# Nanobody substitutions against an Actinomycetes metallopeptidase family protein

The target was a metallopeptidase family protein from Actinomycetes.

Target sequence: MRPPLPPIDTRVERFDIAVGAAAEFLRSAWAELREVSFEIGIMPPAATDGIPRWTVLREEKRIILYRIPIERLGHPHHDDDLHRRMMIEGAVFRAAAEYLDRDPWDLGPERFRYF

Starting nanobody, numbered sequentially along the chain: EVQLVESGGGVVQPGGSLRLSCAASGFTVSDDNLYWYRQAAGIERELIAAILRGGVIEYVDSVKGRFTISRDNSENTMYLQMNSLRAEDTGLYYCARMKVTEREGEDTFKITFSWGQGTLVTVSS

The two are predicted to dock like this:
Amino acid sequence: MRPPLPPIDTRVERFDIAVGAAAEFLRSAWAELREVSFEIGIMPPAATDGIPRWTVLREEKRIILYRIPIERLGHPHHDDDLHRRMMIEGAVFRAAAEYLDRDPWDLGPERFRYF
Amino acid sequence: EVQLVESGGGVVQPGGSLRLSCAASGFTVSDDNLYWYRQAAGIERELIAAILRGGVIEYVDSVKGRFTISRDNSENTMYLQMNSLRAEDTGLYYCARMKVTEREGEDTFKITFSWGQGTLVTVSS
Repeated sequence: MRPPLPPIDTRVERFDIAVGAAAEFLRSAWAELREVSFEIGIMPPAATDGIPRWTVLREEKRIILYRIPIERLGHPHHDDDLHRRMMIEGAVFRAAAEYLDRDPWDLGPERFRYF
Repeated sequence: EVQLVESGGGVVQPGGSLRLSCAASGFTVSDDNLYWYRQAAGIERELIAAILRGGVIEYVDSVKGRFTISRDNSENTMYLQMNSLRAEDTGLYYCARMKVTEREGEDTFKITFSWGQGTLVTVSS
């Protein structure tokens, strides 16, 4: 008898892990991000035009990554876990770059280790 | 109060083995996502292994096949078995717990890490 299939939460948890790992790297590498809360939303509130993938709230020192828009970011020919994780991490780096007013590759993504 | 206490570090020759332990209190190890990070001198802390509350295990490429993460729910402890150690594995090893909590009044979730104090692994050449 086979165990039950993992619930939908496994995919959600992998999203959360990718965000968390990238955020911890960025906080350790950039003093200005040290106090920033990296958060996860499901969908942006009350979107009228365009659905943002993240929101930067500088005065609150918050960066919110939106799970559904980010996972729709790529409609890739490959739907594997590595590609999805890279897209999530890329969104975190771009959101942090917006917070810092820098280019994302200036944040040192090559020093960030991947699963 | 959440606490994580690493142990098992030490000095070992290249090719040797060590087993690290992360004793947890204030939460149940099977309920949360747990991680091993390491930090070499002059480098940012890096994620090396994860065990999710659902049992999914992941490793970075540089340790795959050499390191094994596990947990023992009866002892509330996570482990990292490290085999075939190399000089580049030298560093301070931390266990960590990621907690995702709802922000009151919003449809957002905070990500918070709790860290141990680290245990030193030295692979002498």

All structures and binding effects here are model predictions, and experiments might show something different.

## I111H

The nanobody's I111, in CDR3, packed against target V19, G20 and I40. Replacing it with histidine was predicted to impair binding severely, and the parent sequence was retained. The variant could not be placed reliably on the target, so its contacts are unknown. A polar ring probably suited this nonpolar patch poorly.

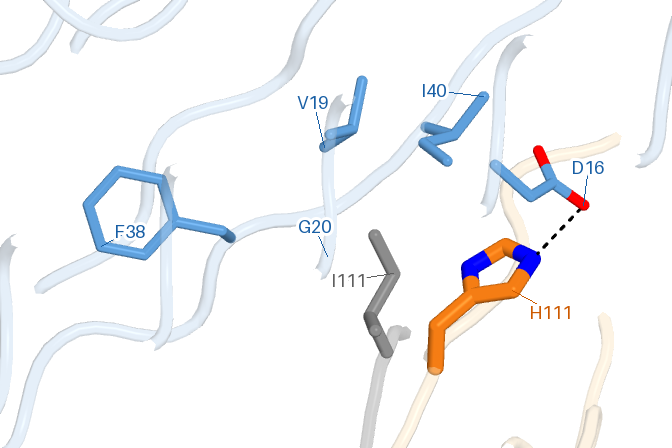
I111H, with the old side chain in gray, the new one in orange, and target D16, V19, G20, F38 and I40 in blue. These views use one predicted model apiece and draw its polar contacts as dashes; a bond that most other predictions lack is treated as absent in the text.

## N33I

In CDR1, N33 only grazed target E13 and I17. With isoleucine there, the modelled interaction became much stronger, and N33I entered the parent sequence. I33 packed against both residues, probably because a branched hydrocarbon covered I17 and the nonpolar stem of E13 better than an amide could.

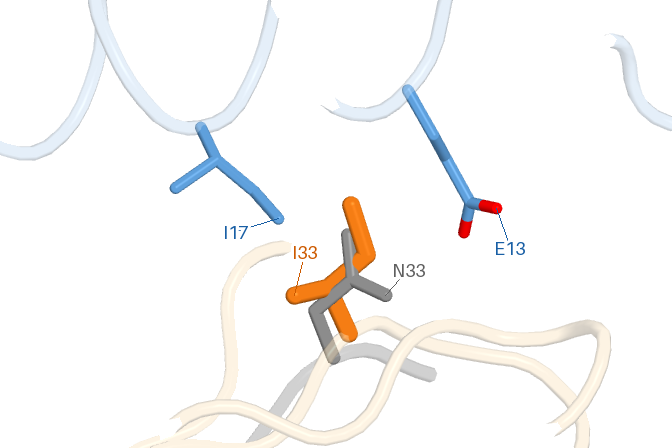
N33I beside target E13 and I17.

## I111V

This variant shortened I111, which lay against target V19, G20 and I40, to valine. Predicted binding fell sharply, so isoleucine stayed. Valine made a backbone hydrogen bond with target F38 but packed only on I40, and the binder's R53 lost contact with target I8. The smaller side chain likely left the patch underfilled.

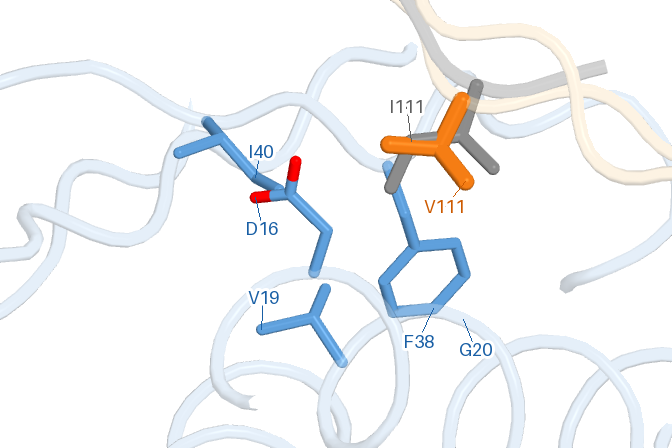
I111V with target V19, G20, F38 and I40.

## G54S

G54 in CDR2, in marginal contact with target I8 and E13, became serine. The substitution was predicted to improve binding and was carried forward. S54 hydrogen-bonded to E13 through both backbone and side chain, suggesting that this acidic residue benefited from nearby donors.

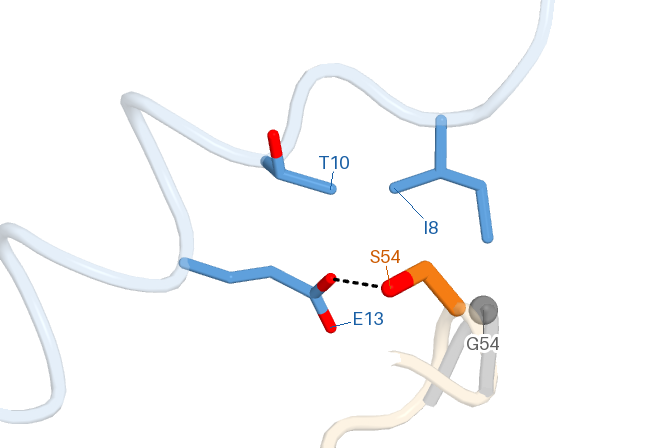
G54S near target I8, T10 and E13.

## M98A

Alanine replaced M98, a CDR3 residue resting on target D16. The modelled interaction weakened greatly, and the variant was dropped. A98 had no lasting contact with the target, presumably because a methyl group could not span the distance to the helix.

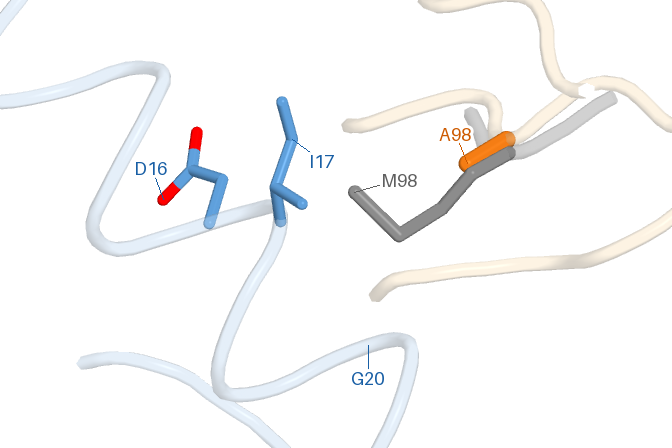
M98A with target D16, I17 and G20.

## E58Y

E58 in CDR2 formed a salt bridge with target R14. Tyrosine at this position was predicted to impair binding and was not kept. It hydrogen-bonded to R14 and packed on target R14 and F115. These contacts do not readily explain the decline, though the bulky ring may have been harder to accommodate.

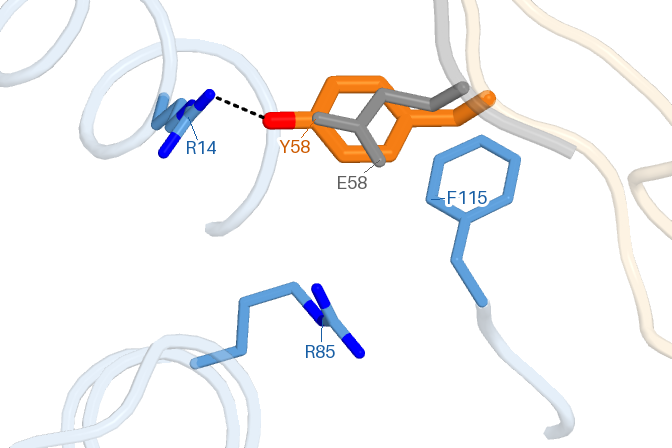
E58Y among target R14, R85 and F115.

## Y59F

Y59 in CDR2, which had no consistent target contact, was changed to phenylalanine. Predicted binding was essentially unchanged, and the parent sequence kept tyrosine. F59 only brushed target F115, so the missing hydroxyl appeared to matter little.

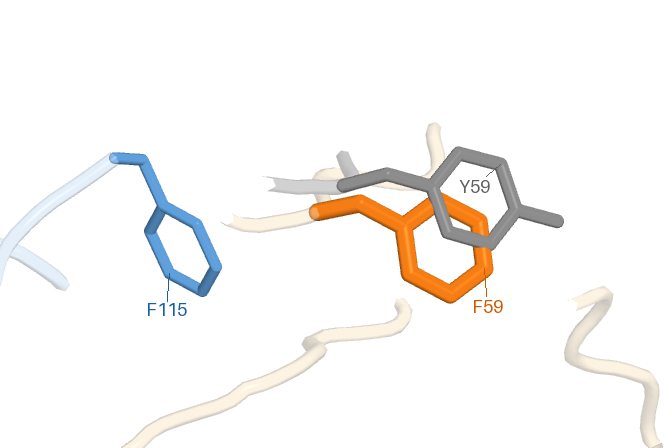
Y59F near target F115.

## F113R

The binder's F113, in CDR3, packed on target G20 and E24. Arginine in its place weakened the modelled interaction and was set aside. It still lay against E24 but no longer covered G20. Glycine leaves an open spot on a helix, which a flat ring probably fitted better.

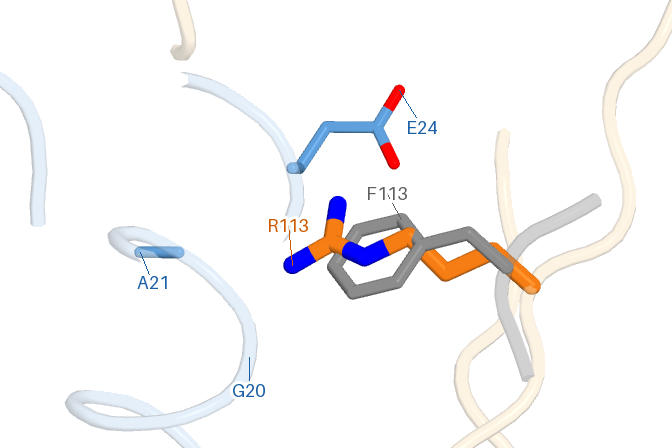
F113R facing target G20, A21 and E24.

## F113I

Here isoleucine replaced the same ring over target G20 and E24. A large loss of binding was predicted, and F113 remained. Isoleucine packed on E24 alone, suggesting that hydrophobicity was insufficient without the ring's reach and shape.

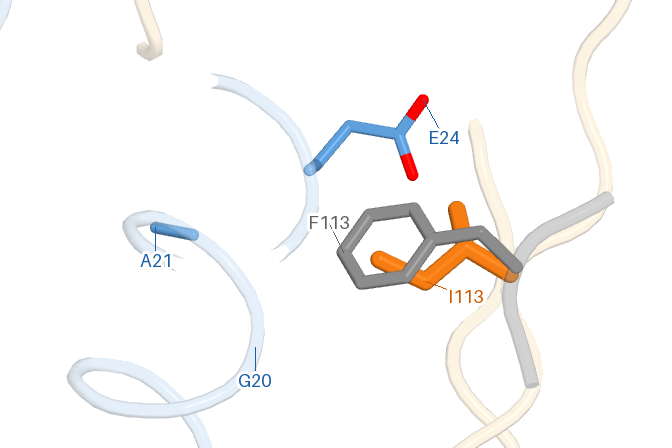
F113I facing target G20, A21 and E24.

## F113D

Aspartate was also substituted for F113 at its contact with target G20 and E24. The modelled interaction became much weaker, and the variant was discarded. D113 put a negative charge near E24, likely adding repulsion to the loss of packing. The binder's T108 also lost its hydrogen bond to target E39, and I111 its contact with target G20.

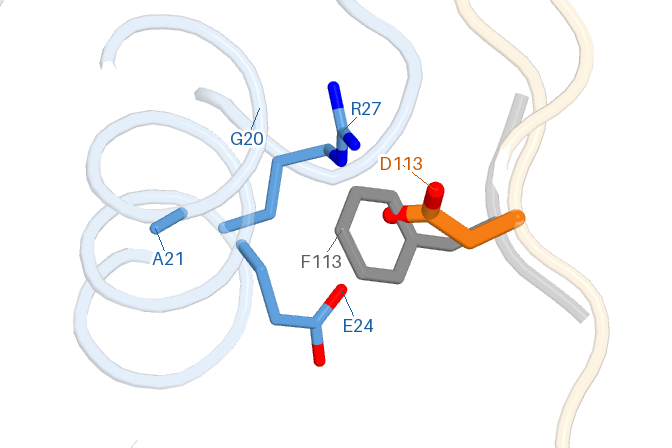
F113D facing target G20, A21, E24 and R27.

## L52S

L52 in CDR2 leaned on target E13 and I17. Changing it to serine strengthened the modelled interaction, and L52S joined the parent sequence. S52 still packed on E13 and added a hydrogen bond to it.

Elsewhere, binder I33 gained contact with target D16, binder A50 reached target I17, and binder Y35 hydrogen-bonded to the I17 backbone. Meanwhile, binder V100 lost target D16, and binder I111 lost target V19 and G20. The smaller side chain may have let the helix settle differently against the nanobody.

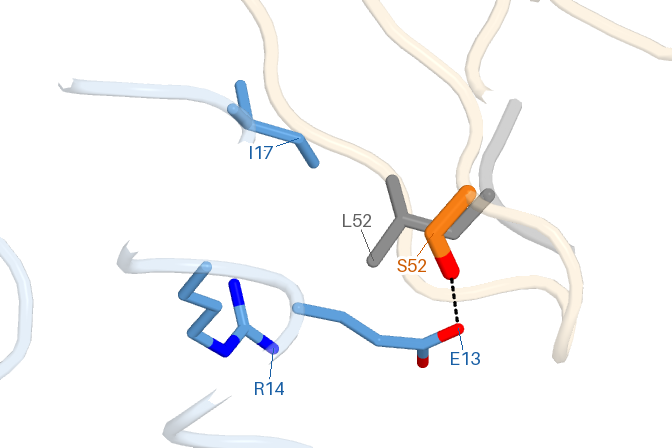
L52S beside target E13, R14 and I17.

## V56Y

V56 in CDR2, which packed on target T10 and R14, became tyrosine. The modelled interaction held about steady, and valine stayed. Y56 kept both contacts and hydrogen-bonded to R14, but binder E58 lost its salt bridge to that arginine. The gain and loss may have cancelled.

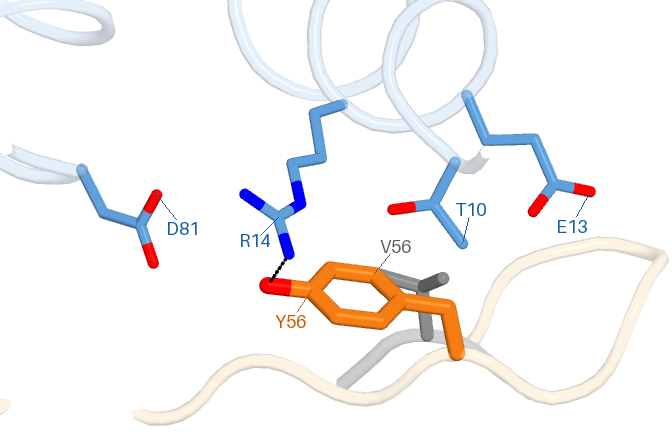
V56Y with target T10, E13, R14 and D81.

## V100L

By this point, V100 in CDR3 had no stable contact with the target. Leucine there was predicted to improve binding and was adopted. L100 packed on target D16, probably thanks to its extra reach, although binder R103 and K110 stopped packing on target E39.

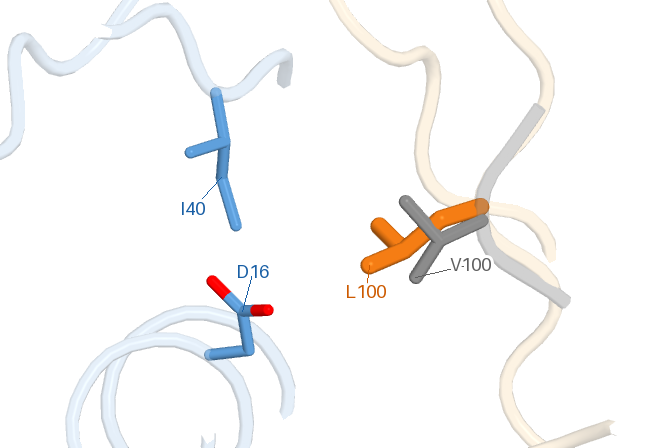
V100L near target D16 and I40.

## I111Y

In the parent sequence, I111 now packed on target F38 and I40 and shared a backbone hydrogen bond with F38. With tyrosine, the modelled interaction got weaker, so isoleucine was retained. Y111 packed on target A23, E24 and F38 and hydrogen-bonded to E24, while binder W115 lost its packing and hydrogen bond with E24. The ring seemed too large for the original site, giving up I40 and taking over a neighbor's partner.

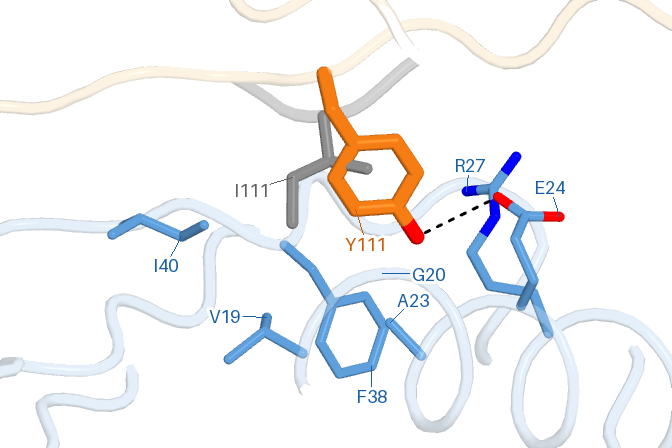
I111Y among target A23, E24, F38 and I40.

## T108Y

T108 in CDR3 hydrogen-bonded to target E39 and touched target I64. Substituting tyrosine made no clear difference to predicted binding, and threonine remained. Y108 packed on target G41, I64 and Y66, and binder R103 regained packing on E39. The broader contact perhaps made up for the lost hydrogen bond.

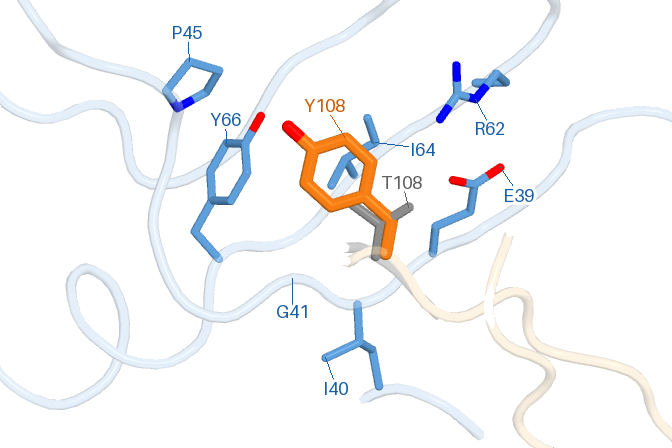
T108Y with target E39, G41, I64 and Y66.

## Y59A

The binder's Y59, now just skimming target R85, was cut back to alanine. Binding was predicted to stay much the same, and the substitution was not taken forward. A59 made no persistent target contact, consistent with a position peripheral to the interface.

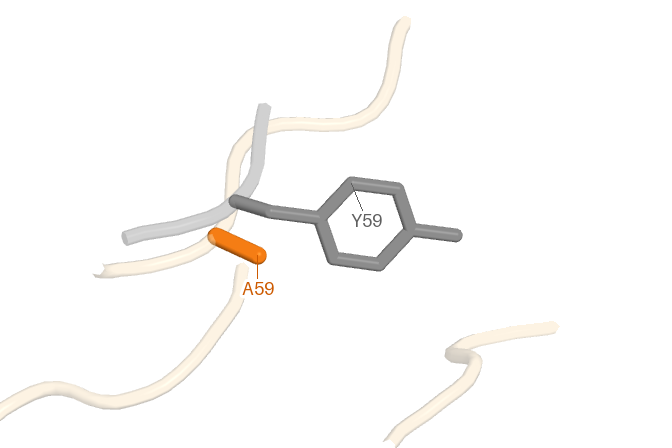
Y59A, with no target residue close enough to draw.

## E58M

Methionine replaced E58, which packed on target R14 and I17 and formed a salt bridge with R14. The modelled interaction was about as strong as before, and glutamate stayed. M58 only lightly touched target I17 and R85. The contacts do not explain this tolerance, though the salt bridge may have contributed little overall.

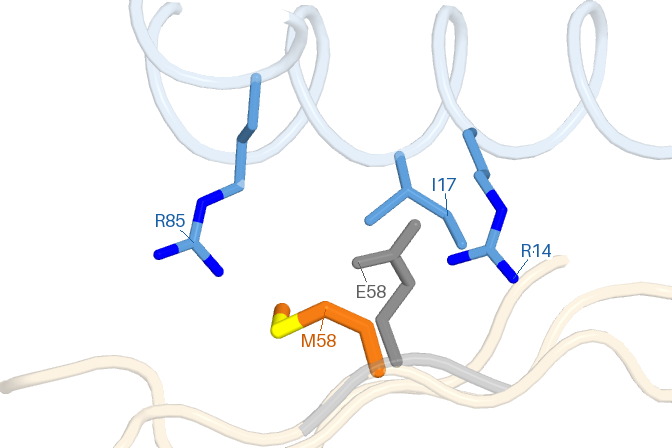
E58M near target R14, I17 and R85.

## I57T

I57 in CDR2, in glancing contact with target R14, was changed to threonine. No appreciable change in binding was predicted, and the parent sequence stood. T57 made a backbone hydrogen bond to R14, which apparently added little.

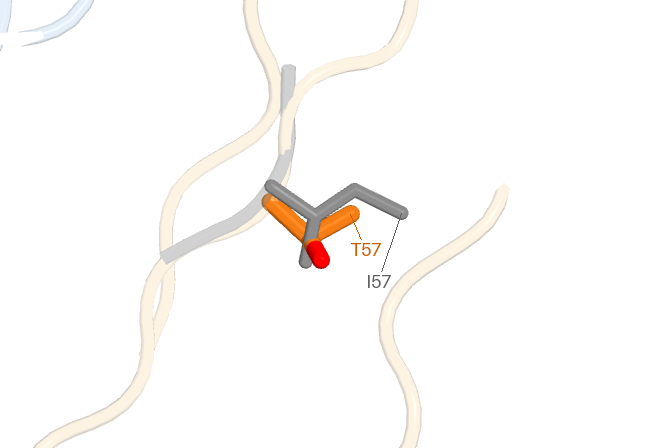
I57T, with no target residue close enough to draw.

## N33I, L52S, G54S and V100L together

The best design overall carried these four substitutions. It was predicted to bind much more strongly than the starting nanobody, with a confidently modelled interface.

Final sequence: EVQLVESGGGVVQPGGSLRLSCAASGFTVSDDILYWYRQAAGIERELIAAISRSGVIEYVDSVKGRFTISRDNSENTMYLQMNSLRAEDTGLYYCARMKLTEREGEDTFKITFSWGQGTLVTVSS

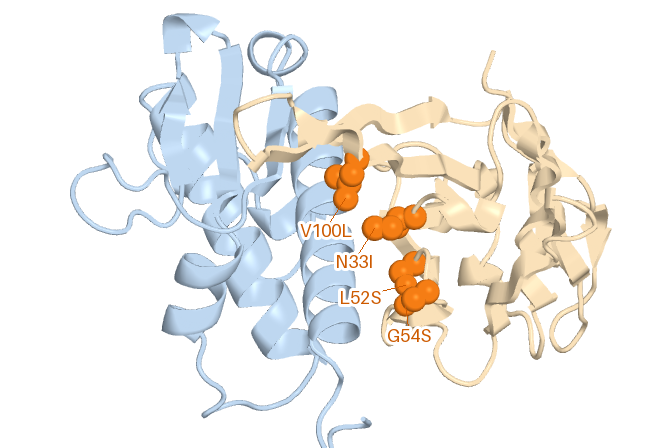
The final complex, with the target in pale blue, the binder in pale orange and the substituted side chains as orange spheres.

## What the predictions favored

Along the target helix from E13 to E24, the predictions favored small hydrogen-bond donors at binder positions 52 and 54, facing E13. They also favored nonpolar side chains long enough to reach target D16 or I17, supplied by binder I33, M98 and L100. Phenylalanine did best at binder position 113, covering target G20 and E24, with binder W115 also engaging E24.

At the neighboring target strand, binder F109 and I111 made backbone hydrogen bonds with I40 and F38, respectively, and isoleucine outperformed every alternative tried at 111. Binder positions 56, 57, 59 and 108 tolerated the substitutions tested, while 58 accepted methionine but fared worse with tyrosine.

The predictions argued against a smaller, bulkier or more polar residue at binder position 111, against truncating M98, and against removing the F113 ring, especially for a short branched or acidic side chain.